# Side-chain substitutions in an antibody against a putative pterin-4-alpha-carbinolamine dehydratase

The starting design was an antibody Fv that sat against an acidic, largely helical face of a putative bacterial pterin-4-alpha-carbinolamine dehydratase. All structures and effects described here were predicted computationally, and none was checked by experiment.

Target sequence: MSEEIISPSELEEELRKCPEWEIKGSKIIRELEFEEFMDAIDFVNLIAEAAEDASHHPDIDIRYNKVKLALTTHEIGGVTEADLEMAIRIDNICDE

Starting design, numbered sequentially along each chain: VH: QITLKESGPTLVKPTQTLTLTCTVSGFSLTRLYVHWIRQPPGKALEWLGVIRGMDTTKYNAAFMSRLTITKDNSKNQVVLTMNNMDPVDTATYYCARAGVPKRVFDYWGQGTLVTVSS VL: DIQMTQSPSSLSASVGDRVTITCKASQDISDKLAWYQQKPGKAPKLLIYDADKLQTGVPDRFSGSGYGTDFTFTISSLQPEDIATYFCQQYKNNPRTFGQGTKLEIK

Here is the predicted structure of the unmutated complex.
């Protein structure tokens, strides 16, 4: 198996590097709010580009000017190193 | 290194059209936003508008009947056009960049003073 | 539009003093408040964003706090190079709006 589920205690430690992400069950979640709908759409397009490059995609939920991102490895049923790598990529986009 | 620089006329007569160019370096206009902000002498800054990475715009309603912002990604230029200038439009005009989620103005141009008088 | 009201409009203090400036929004802006420094003849410089986050490269004597409508900016120990006008800016809603500024002088 090339990926393993990160244990809950290890995940809490790893998320100190990614404080905007919250553990929710078998996923990690980040929520963002924008001034207008088109800002949310522009952000989603930036995320989509990064997800395609990495071949690893978050769940993306758009409600008008709010975006909810969820990361998990669906075929394994938990958060893996691939999810954390994508979270760091997303955080870098957010901090630019 | 990230830079922005405003260029254009410093003196404009009433009723004329102002055209200012913001030339940027060190970031992509397809990913980050450029805003125009002005500061009348001795007064607070006023936000004029934004052009987004995908070329959509938003203008301050107080100015939107006279205001156009366009850009040329290949030239790294954002252009402000403001019609029907009046002496009350005398101000220092700035361009500034903002990230999409990190919405603050982290880099500004030096500004250019535009005086509107007969 | 959201109005931003700063206090005081001007302030005189000695090197080493603790300086406090306040900013009040006319409606809830959550933590979407930035503080800028503008020295005479220069462009504004971002110091604080999201009410309390220090921008990279900014000295840690600068800090901010607040949520909702009432915000505070603090210089813990005033330095000679801190002579400037300071202003807040909300970015919760368009149009973005700015406080009128606080002119800070040494002495």
């Amino acid at each position: 198996m090339s990926e393993e589920i990160i244990s809950p205690s290890e995940l809490e430690e790893e998320l100190r590097k990614c404080p905007e992400w919250e553990i929710k069950g078998s996923k990690i979640i980040r929520e963002l709010e924008f001034e207008e709908f088109m800002d949310a759409i522009d952000f989603v397009n930036l995320i989509a580009e990064a997800a395609e490059d990495a071949s690893h995609h978050p769940d993306i939920d758009i409600r008008y000017n709010k975006v909810k991102l969820a990361l998990t490895t669906h075929e394994i049923g938990g958060v893996t190193e691939a999810d954390l790598e994508m979270a760091i990529r997303i955080d870098n986009i957010c901090d630019e | 290194q990230i830079t922005l620089k405003e260029s254009g006329p410093t003196l404009v007569k009433p009723t004329q059209t102002l055209t200012l160019t913001c030339t940027v370096s060190g970031f992509s206009l397809t990913r980050l936003y450029v805003h125009w902000i002005r500061q009348p002498p001795g007064k607070a800054l006023e936000w004029l508008g934004v052009i987004r990475g995908m070329d959509t715009t938003k203008y301050n309603a107080a100015f939107m009947s006279r205001l156009t912002i366009t850009k040329d990604n290949s030239k790294n230029q954002v252009v402000l056009t403001m019609n029907n200038m009046d002496p009350v439009d005398t101000a220092t005009y700035y361009c500034a960049r903002a990230g999409v989620p990190k919405r603050v103005f982290d880099y500004w141009g030096q500004g250019t003073l535009v005086t509107v008088s007969s | 539009d959201i109005q931003m009201t700063q206090s005081p409009s001007s302030l005189s203090a000695s090197v080493g003093d603790r300086v406090t400036i306040t900013c009040k929004a006319s409606q809830d802006i959550s933590d979407k408040l930035a503080w800028y420094q503008q020295k005479p003849g220069k462009a504004p410089k971002l110091l604080i964003y999201d009410a309390d986050k220090l921008q990279t490269g900014v000295p840690d004597r600068f800090s901010g706090s607040g949520y909702g409508t009432d915000f505070t900016f603090t210089i813990s120990s005033l330095q000679p190079e801190d002579i400037a006008t300071y202003f807040c800016q909300q970015y919760k809603n368009n149009p973005r709006t700015f406080g009128q500024g606080t002119k800070l002088e040494i002495k």

Heavy-chain Val100 and Pro101, in CDR-H3, covered a hydrophobic patch formed by target Leu32, Phe34, Phe43, Leu46 and Cys94. Around it, basic side chains met the target's carboxylates. Heavy-chain Arg31 paired with Glu49, Arg52 with Glu36 and Asp39, and Lys58 with Glu36, while light-chain Lys92 and Arg96 paired with Glu33 and Glu35, respectively.

## Tyrosine in place of heavy-chain Lys58

Tyrosine in place of heavy-chain Lys58, in CDR-H2, was predicted to impair binding severely. The lysine had lain against target Glu36 and formed a salt bridge with it, which a neutral ring cannot do. Losing that pairing may have been responsible, although the mutant could not be placed reliably on the target.

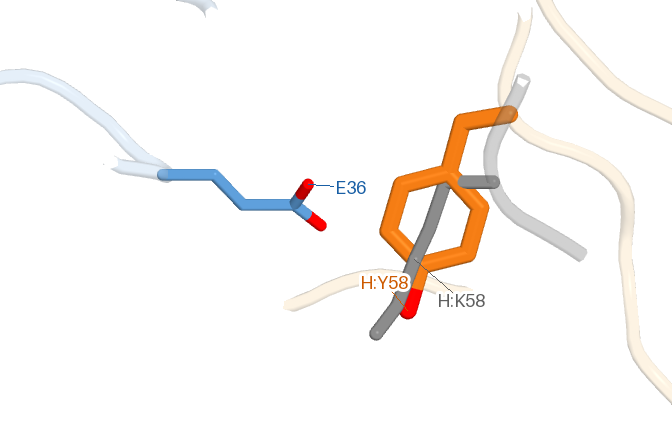
Tyrosine (orange) in place of heavy-chain Lys58 (gray), with target Glu36 (blue). Here and below, any dashes link polar atoms that lie close in one sampled model; the text counts only contacts that most of the models share.

## Tryptophan in place of heavy-chain Lys102

Predicted binding was greatly impaired by tryptophan in place of heavy-chain Lys102. This CDR-H3 lysine had rested against target Asp95. No dependable arrangement emerged for the mutant, so added bulk and lost positive charge remained only possible causes.

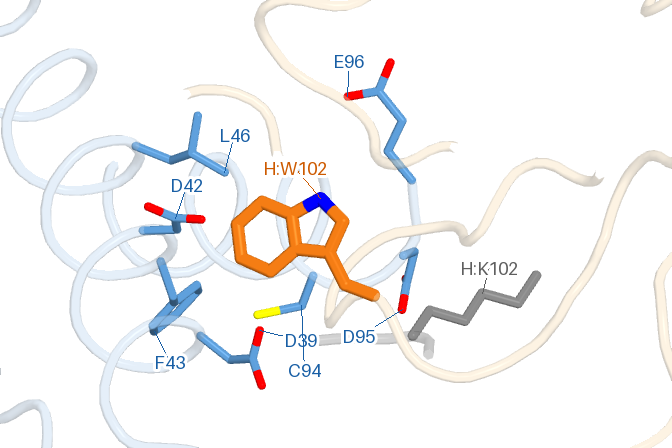
Tryptophan in place of heavy-chain Lys102, overlaid on the earlier pose, with target Asp39, Asp42, Phe43, Leu46 and Cys94 to Glu96.

## Valine in place of heavy-chain Pro101

Valine in place of heavy-chain Pro101 was predicted to improve binding greatly, and this mutant became the incumbent, the design on which further substitutions were made. Like proline, valine contacted target Leu32, Phe34, Phe43 and Cys94. Elsewhere, heavy-chain Arg31 gained a salt bridge to target Glu96, and heavy-chain Arg103 left target Phe34. Since valine kept the same partners, the benefit may have come from freeing the backbone from proline's ring.

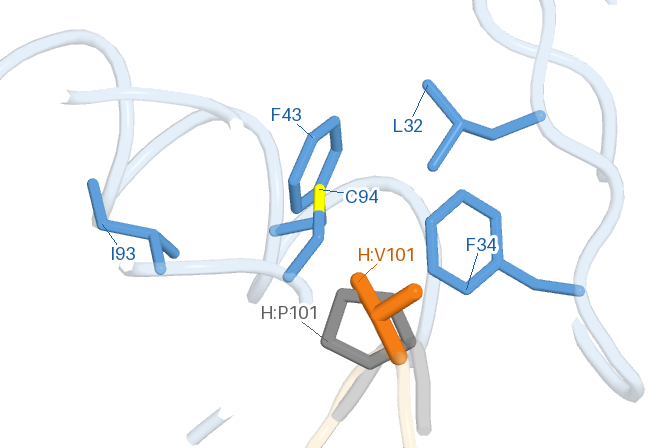
Valine in place of heavy-chain Pro101, with target Leu32, Phe34, Phe43, Ile93 and Cys94.

## Tyrosine in place of heavy-chain Gly99

With tyrosine in place of heavy-chain Gly99, modelled binding was sharply impaired. The glycine had only grazed target Glu96, and the mutant's position on the target was uncertain. CDR-H3 may have needed glycine's small size or flexibility here.

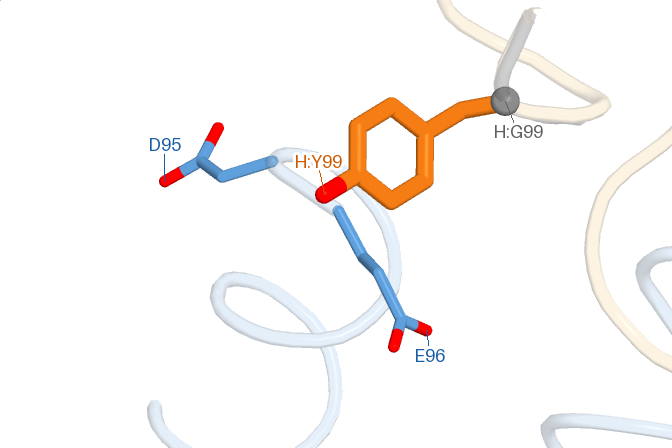
Tyrosine in place of heavy-chain Gly99, overlaid on the earlier pose, with target Asp95 and Glu96.

## Alanine in place of heavy-chain Val101

Alanine in place of heavy-chain Val101 left predicted binding essentially unchanged, and the incumbent kept valine. Alanine still reached target Phe43 and Cys94 but not Leu32 or Phe34, while heavy-chain Val100 gained contact with target Asp42. This tolerance suggested that removing proline had mattered more than filling the patch.

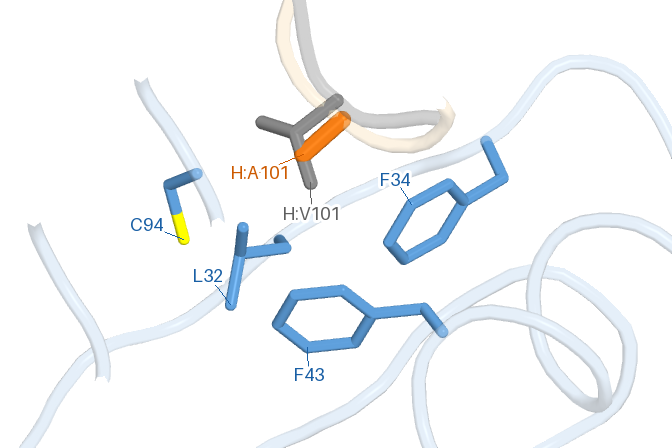
Alanine in place of heavy-chain Val101, with target Leu32, Phe34, Phe43 and Cys94.

## Serine in place of light-chain Asp52

Serine in place of light-chain Asp52 had no appreciable effect on predicted binding and was not retained. Neither residue made a lasting contact with the target from this CDR-L2 position, which probably explained the indifference.

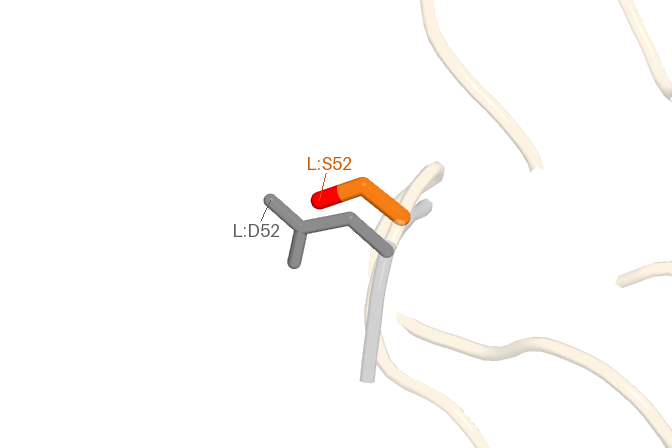
Serine in place of light-chain Asp52, with no target residue near enough to be shown.

## Asparagine in place of heavy-chain Tyr33 and tyrosine in place of light-chain Lys92

Together, asparagine in place of heavy-chain Tyr33 and tyrosine in place of light-chain Lys92 were predicted to impair binding severely. In CDR-H1, Tyr33 had hydrogen-bonded to target Asp39 and Asp42, whereas the shorter asparagine scarcely reached Asp42. In CDR-L3, the salt bridge to target Glu33 gave way to a glancing contact with Glu35. New contacts elsewhere, including a backbone hydrogen bond from heavy-chain Met54 to target Asp42, evidently did not compensate. Neither substitution could be blamed alone.

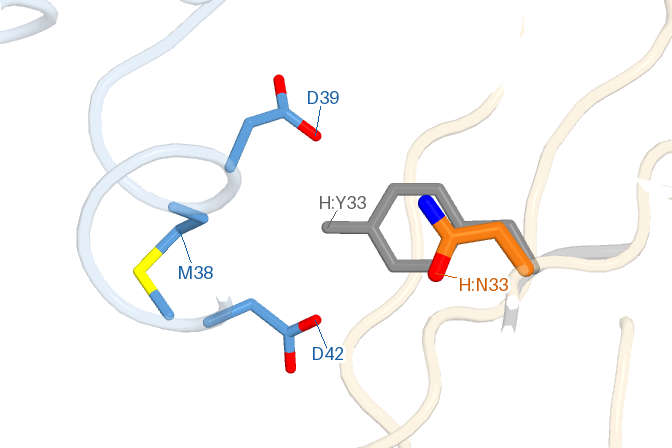
Asparagine in place of heavy-chain Tyr33, with target Met38, Asp39 and Asp42.

## Glutamate in place of heavy-chain Lys58 and tryptophan in place of light-chain Arg96

The mutant with glutamate in place of heavy-chain Lys58 and tryptophan in place of light-chain Arg96 showed impaired binding in the prediction. Glutamate set a negative charge beside target Glu36, and tryptophan made no stable contact, so the salt bridges to Glu36 and Glu35 disappeared. Heavy-chain Arg52 and Arg103 found new acidic partners, but heavy-chain Arg31 lost target Leu46 and Glu49. Poorer charge complementarity, from either substitution or both, was a likely cause.

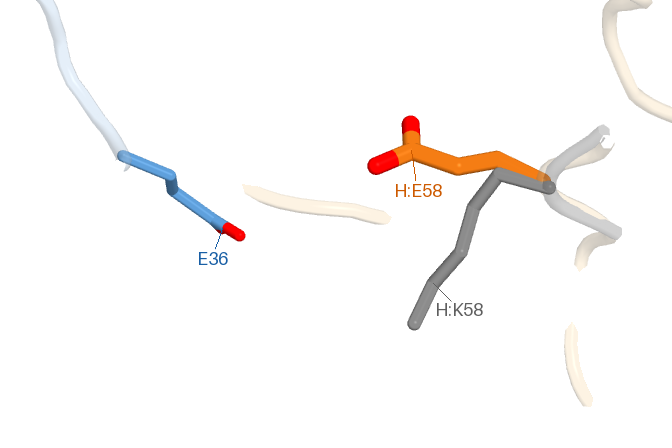
Glutamate in place of heavy-chain Lys58, with target Glu36 and the earlier antibody overlaid on the new pose.

## Leucine in place of heavy-chain Arg31

Leucine in place of heavy-chain Arg31, in CDR-H1, was predicted to impair binding. Arginine had lain along target Leu46 and formed salt bridges with Glu49 and Glu96. Leucine merely brushed Leu46, and neighbouring heavy-chain Leu32 lost its contact with target Glu96. The site appeared to need both reach and positive charge.

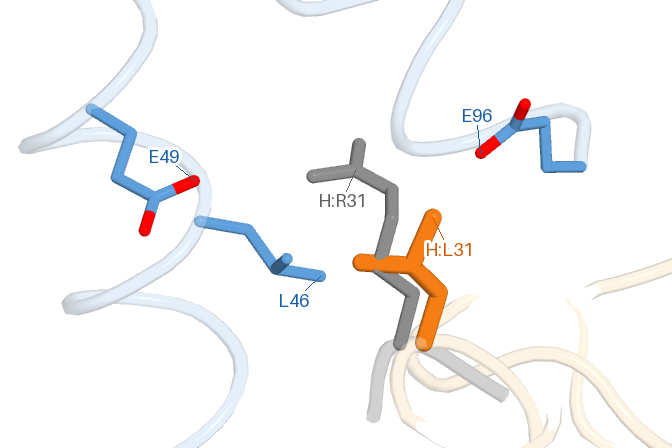
Leucine in place of heavy-chain Arg31, with target Leu46, Glu49 and Glu96.

## Tyrosine in place of heavy-chain Leu32

Tyrosine in place of heavy-chain Leu32 impaired computed binding. Leucine had fitted against target Glu96, which the tyrosine hardly met. Heavy-chain Met54 also lost contact with target Asp42, although heavy-chain Val100 gained it. The larger, rigid ring may have suited this site less well than an aliphatic chain.

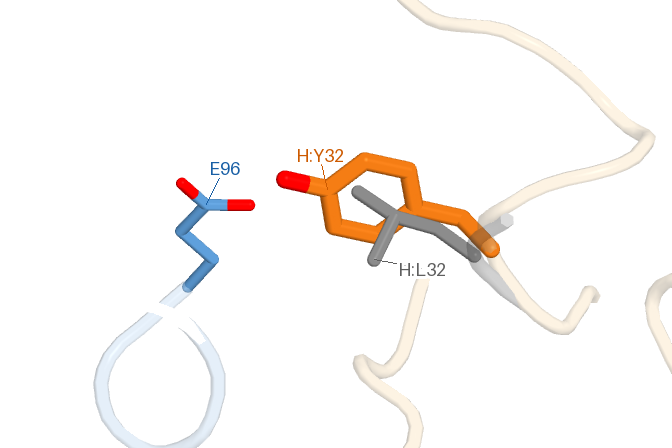
Tyrosine in place of heavy-chain Leu32, with target Glu96.

## Asparagine in place of heavy-chain Leu32 and phenylalanine in place of heavy-chain Arg52

Combining asparagine in place of heavy-chain Leu32 with phenylalanine in place of heavy-chain Arg52 was predicted to impair binding greatly. In the incumbent, the leucine contacted target Glu96, while the arginine lay against target Met38 and paired with Asp39. Phenylalanine could not supply that salt bridge, but the mutant gave no trustworthy structure of the complex, and the two effects could not be separated.

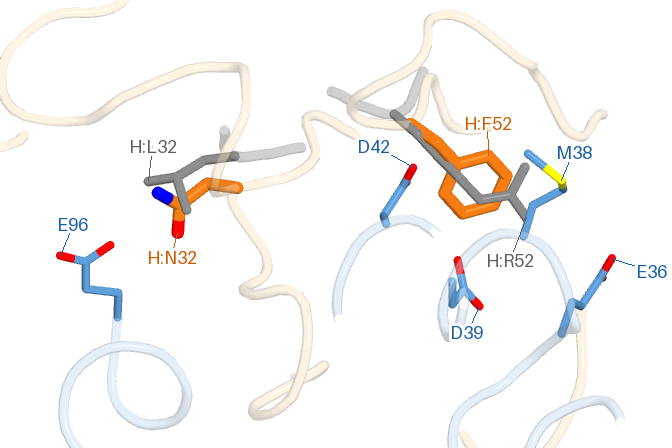
Asparagine and phenylalanine in place of heavy-chain Leu32 and Arg52, with target Glu36, Met38, Asp39, Asp42 and Glu96.

## Tyrosine in place of light-chain Asn94

Tyrosine in place of light-chain Asn94, in CDR-L3, was predicted to improve binding and joined the incumbent. Asparagine had hydrogen-bonded to target Glu36. Tyrosine lay across target Glu35, Glu36 and Asp39, with a backbone hydrogen bond to Glu35 and a hydrogen bond to Asp39. A broad ring with a polar tip plausibly suited this acidic stretch, outweighing losses that included the salt bridge from light-chain Lys92 to target Glu33.

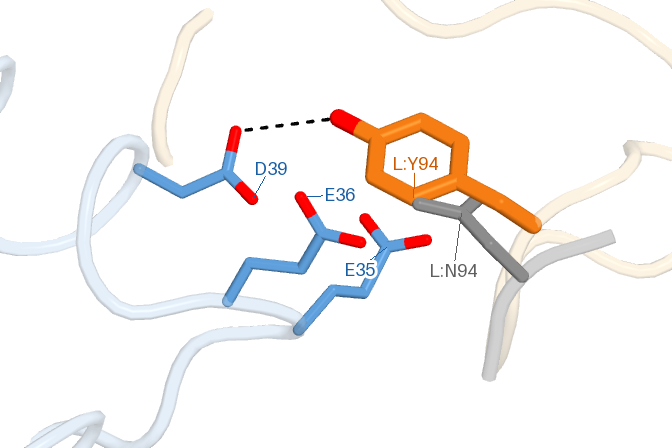
Tyrosine in place of light-chain Asn94, with target Glu35, Glu36 and Asp39.

## Leucine in place of heavy-chain Gly53 and serine in place of heavy-chain Arg103

Leucine in place of heavy-chain Gly53, together with serine in place of heavy-chain Arg103, improved predicted binding, and both were carried forward. Where the CDR-H2 glycine had only skimmed target Asp42, leucine packed against Asp42 and Leu46 and made a backbone hydrogen bond to Asp42. In CDR-H3, serine replaced the salt bridge to target Glu35 with a hydrogen bond, and light-chain Arg96 gained packing against that glutamate. Leucine's added surface offered a plausible explanation, but neither substitution was examined alone.

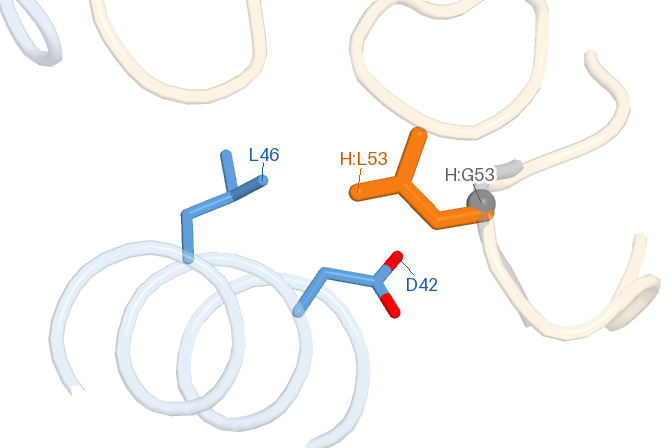
Leucine in place of heavy-chain Gly53, with target Asp42 and Leu46.

## Aspartate in place of heavy-chain Leu53 and glutamine in place of light-chain Asn93

For aspartate in place of heavy-chain Leu53 with glutamine in place of light-chain Asn93, the prediction was severely impaired binding. Aspartate gave up leucine's contacts and brought a like charge close to target Asp42. Hydrogen bonds from heavy-chain Ser103 to target Glu35 and from light-chain Tyr94 to target Asp39 also vanished. Glutamine, like asparagine, made only marginal contact with Glu35, so the aspartate was the likelier cause, though this remained unproven.

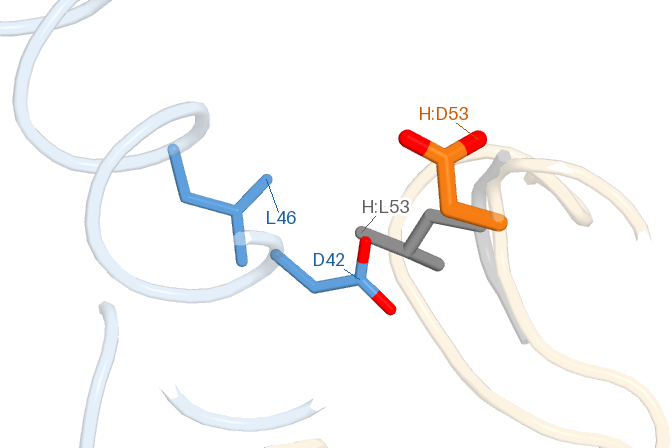
Aspartate in place of heavy-chain Leu53, with target Asp42 and Leu46.

## Methionine in place of heavy-chain Leu32

With methionine in place of heavy-chain Leu32, predicted binding stayed about the same, and leucine was kept. Both residues rested against target Glu96, suggesting that a flexible, nonpolar chain of similar size served equally well.

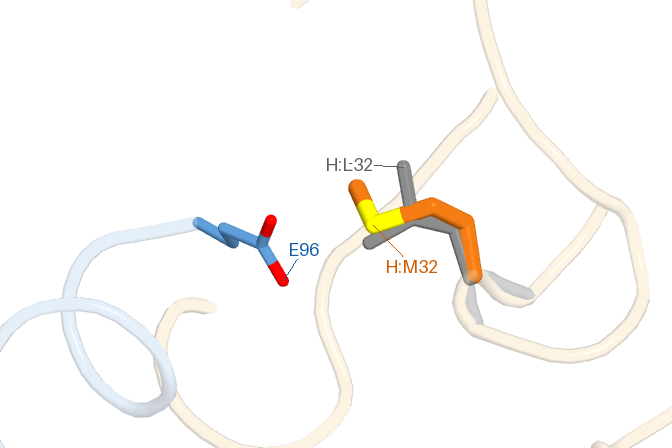
Methionine in place of heavy-chain Leu32, with target Glu96.

## Histidine in place of heavy-chain Gly99 and isoleucine in place of heavy-chain Val101

Histidine in place of heavy-chain Gly99 and isoleucine in place of heavy-chain Val101 were jointly predicted to impair binding. Histidine hydrogen-bonded to the backbone of target Ile93 and Glu96, while isoleucine kept valine's partners except target Leu32. Heavy-chain Val100 exchanged target Asp42 and Leu46 for Phe34, and heavy-chain Leu32 lost target Glu96. Extra bulk at either position may have shifted the loop.

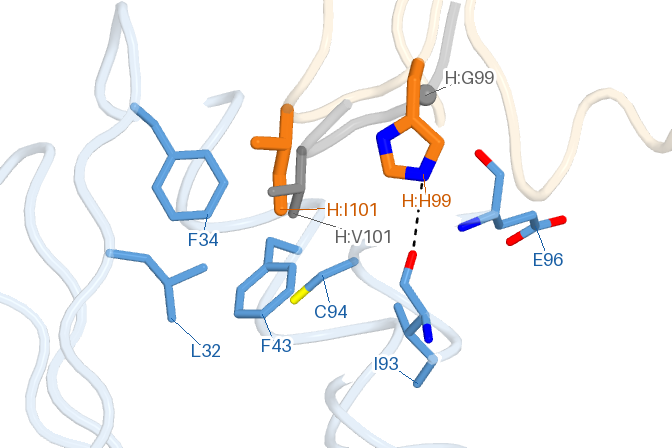
Histidine and isoleucine in place of heavy-chain Gly99 and Val101, with target Leu32, Phe34, Phe43, Ile93, Cys94 and Glu96.

## Glutamine in place of heavy-chain Gly99

Glutamine in place of heavy-chain Gly99 was expected to impair binding, and the incumbent stood. Unlike glycine, it packed against target Asp95 and Glu96 and hydrogen-bonded to their backbone. These added contacts did not explain the result, although a conformational need for glycine would fit all three mutants at this position.

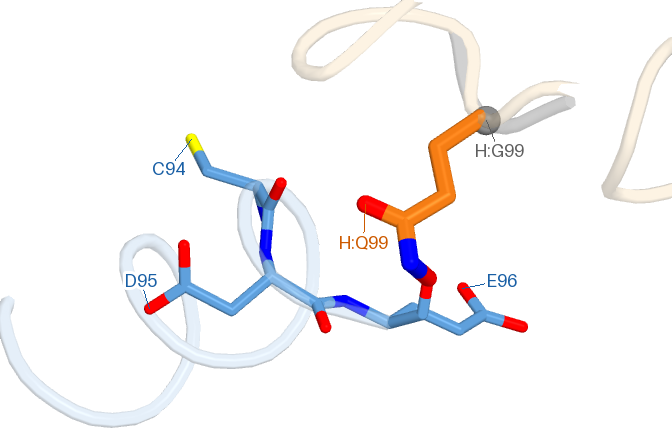
Glutamine in place of heavy-chain Gly99, with target Cys94, Asp95 and Glu96.

## The retained substitutions and the target's preferences

The best design carried leucine in place of Gly53, valine in place of Pro101 and serine in place of Arg103 in the heavy chain, with tyrosine in place of light-chain Asn94. It was predicted to bind far better than the starting design, through a confidently modelled interface.

Final design: VH: QITLKESGPTLVKPTQTLTLTCTVSGFSLTRLYVHWIRQPPGKALEWLGVIRLMDTTKYNAAFMSRLTITKDNSKNQVVLTMNNMDPVDTATYYCARAGVVKSVFDYWGQGTLVTVSS VL: DIQMTQSPSSLSASVGDRVTITCKASQDISDKLAWYQQKPGKAPKLLIYDADKLQTGVPDRFSGSGYGTDFTFTISSLQPEDIATYFCQQYKNYPRTFGQGTKLEIK

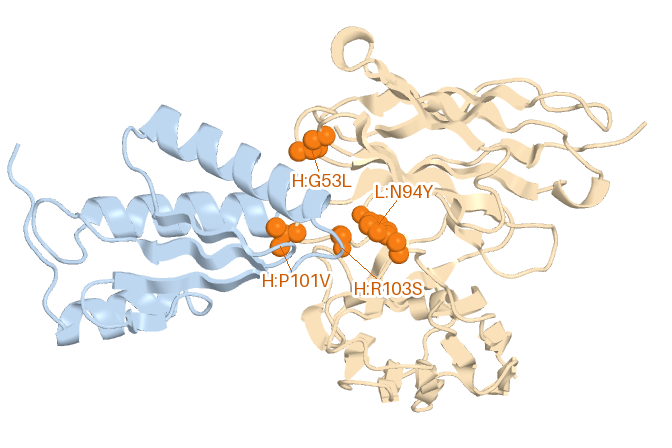
The final complex, with the target pale blue, the antibody pale orange and the substituted side chains as orange spheres.

The predictions favoured a compact hydrophobic centre ringed by cations and hydrogen-bond donors. Heavy-chain Val100 and Val101 covered the patch around target Phe43, with alanine tolerated at position 101. Heavy-chain Leu53 extended that cover over target Asp42 and Leu46, although its benefit was seen only alongside heavy-chain Ser103. At the acidic rim, the preferred designs kept positive charge at heavy-chain Arg31, Arg52, Lys58 and Lys102 and light-chain Arg96. They also held hydrogen-bonding tyrosines at heavy-chain position 33 and light-chain position 94, and leucine or methionine at heavy-chain position 32.

The predictions disfavoured mutants that set carboxylates beside target Glu36 or Asp42, or that replaced the rim's basic residues with aromatic or aliphatic ones. In the heavy chain, they also argued against proline at position 101, tyrosine at position 32 and bulky replacements for Gly99, even those that made new hydrogen bonds.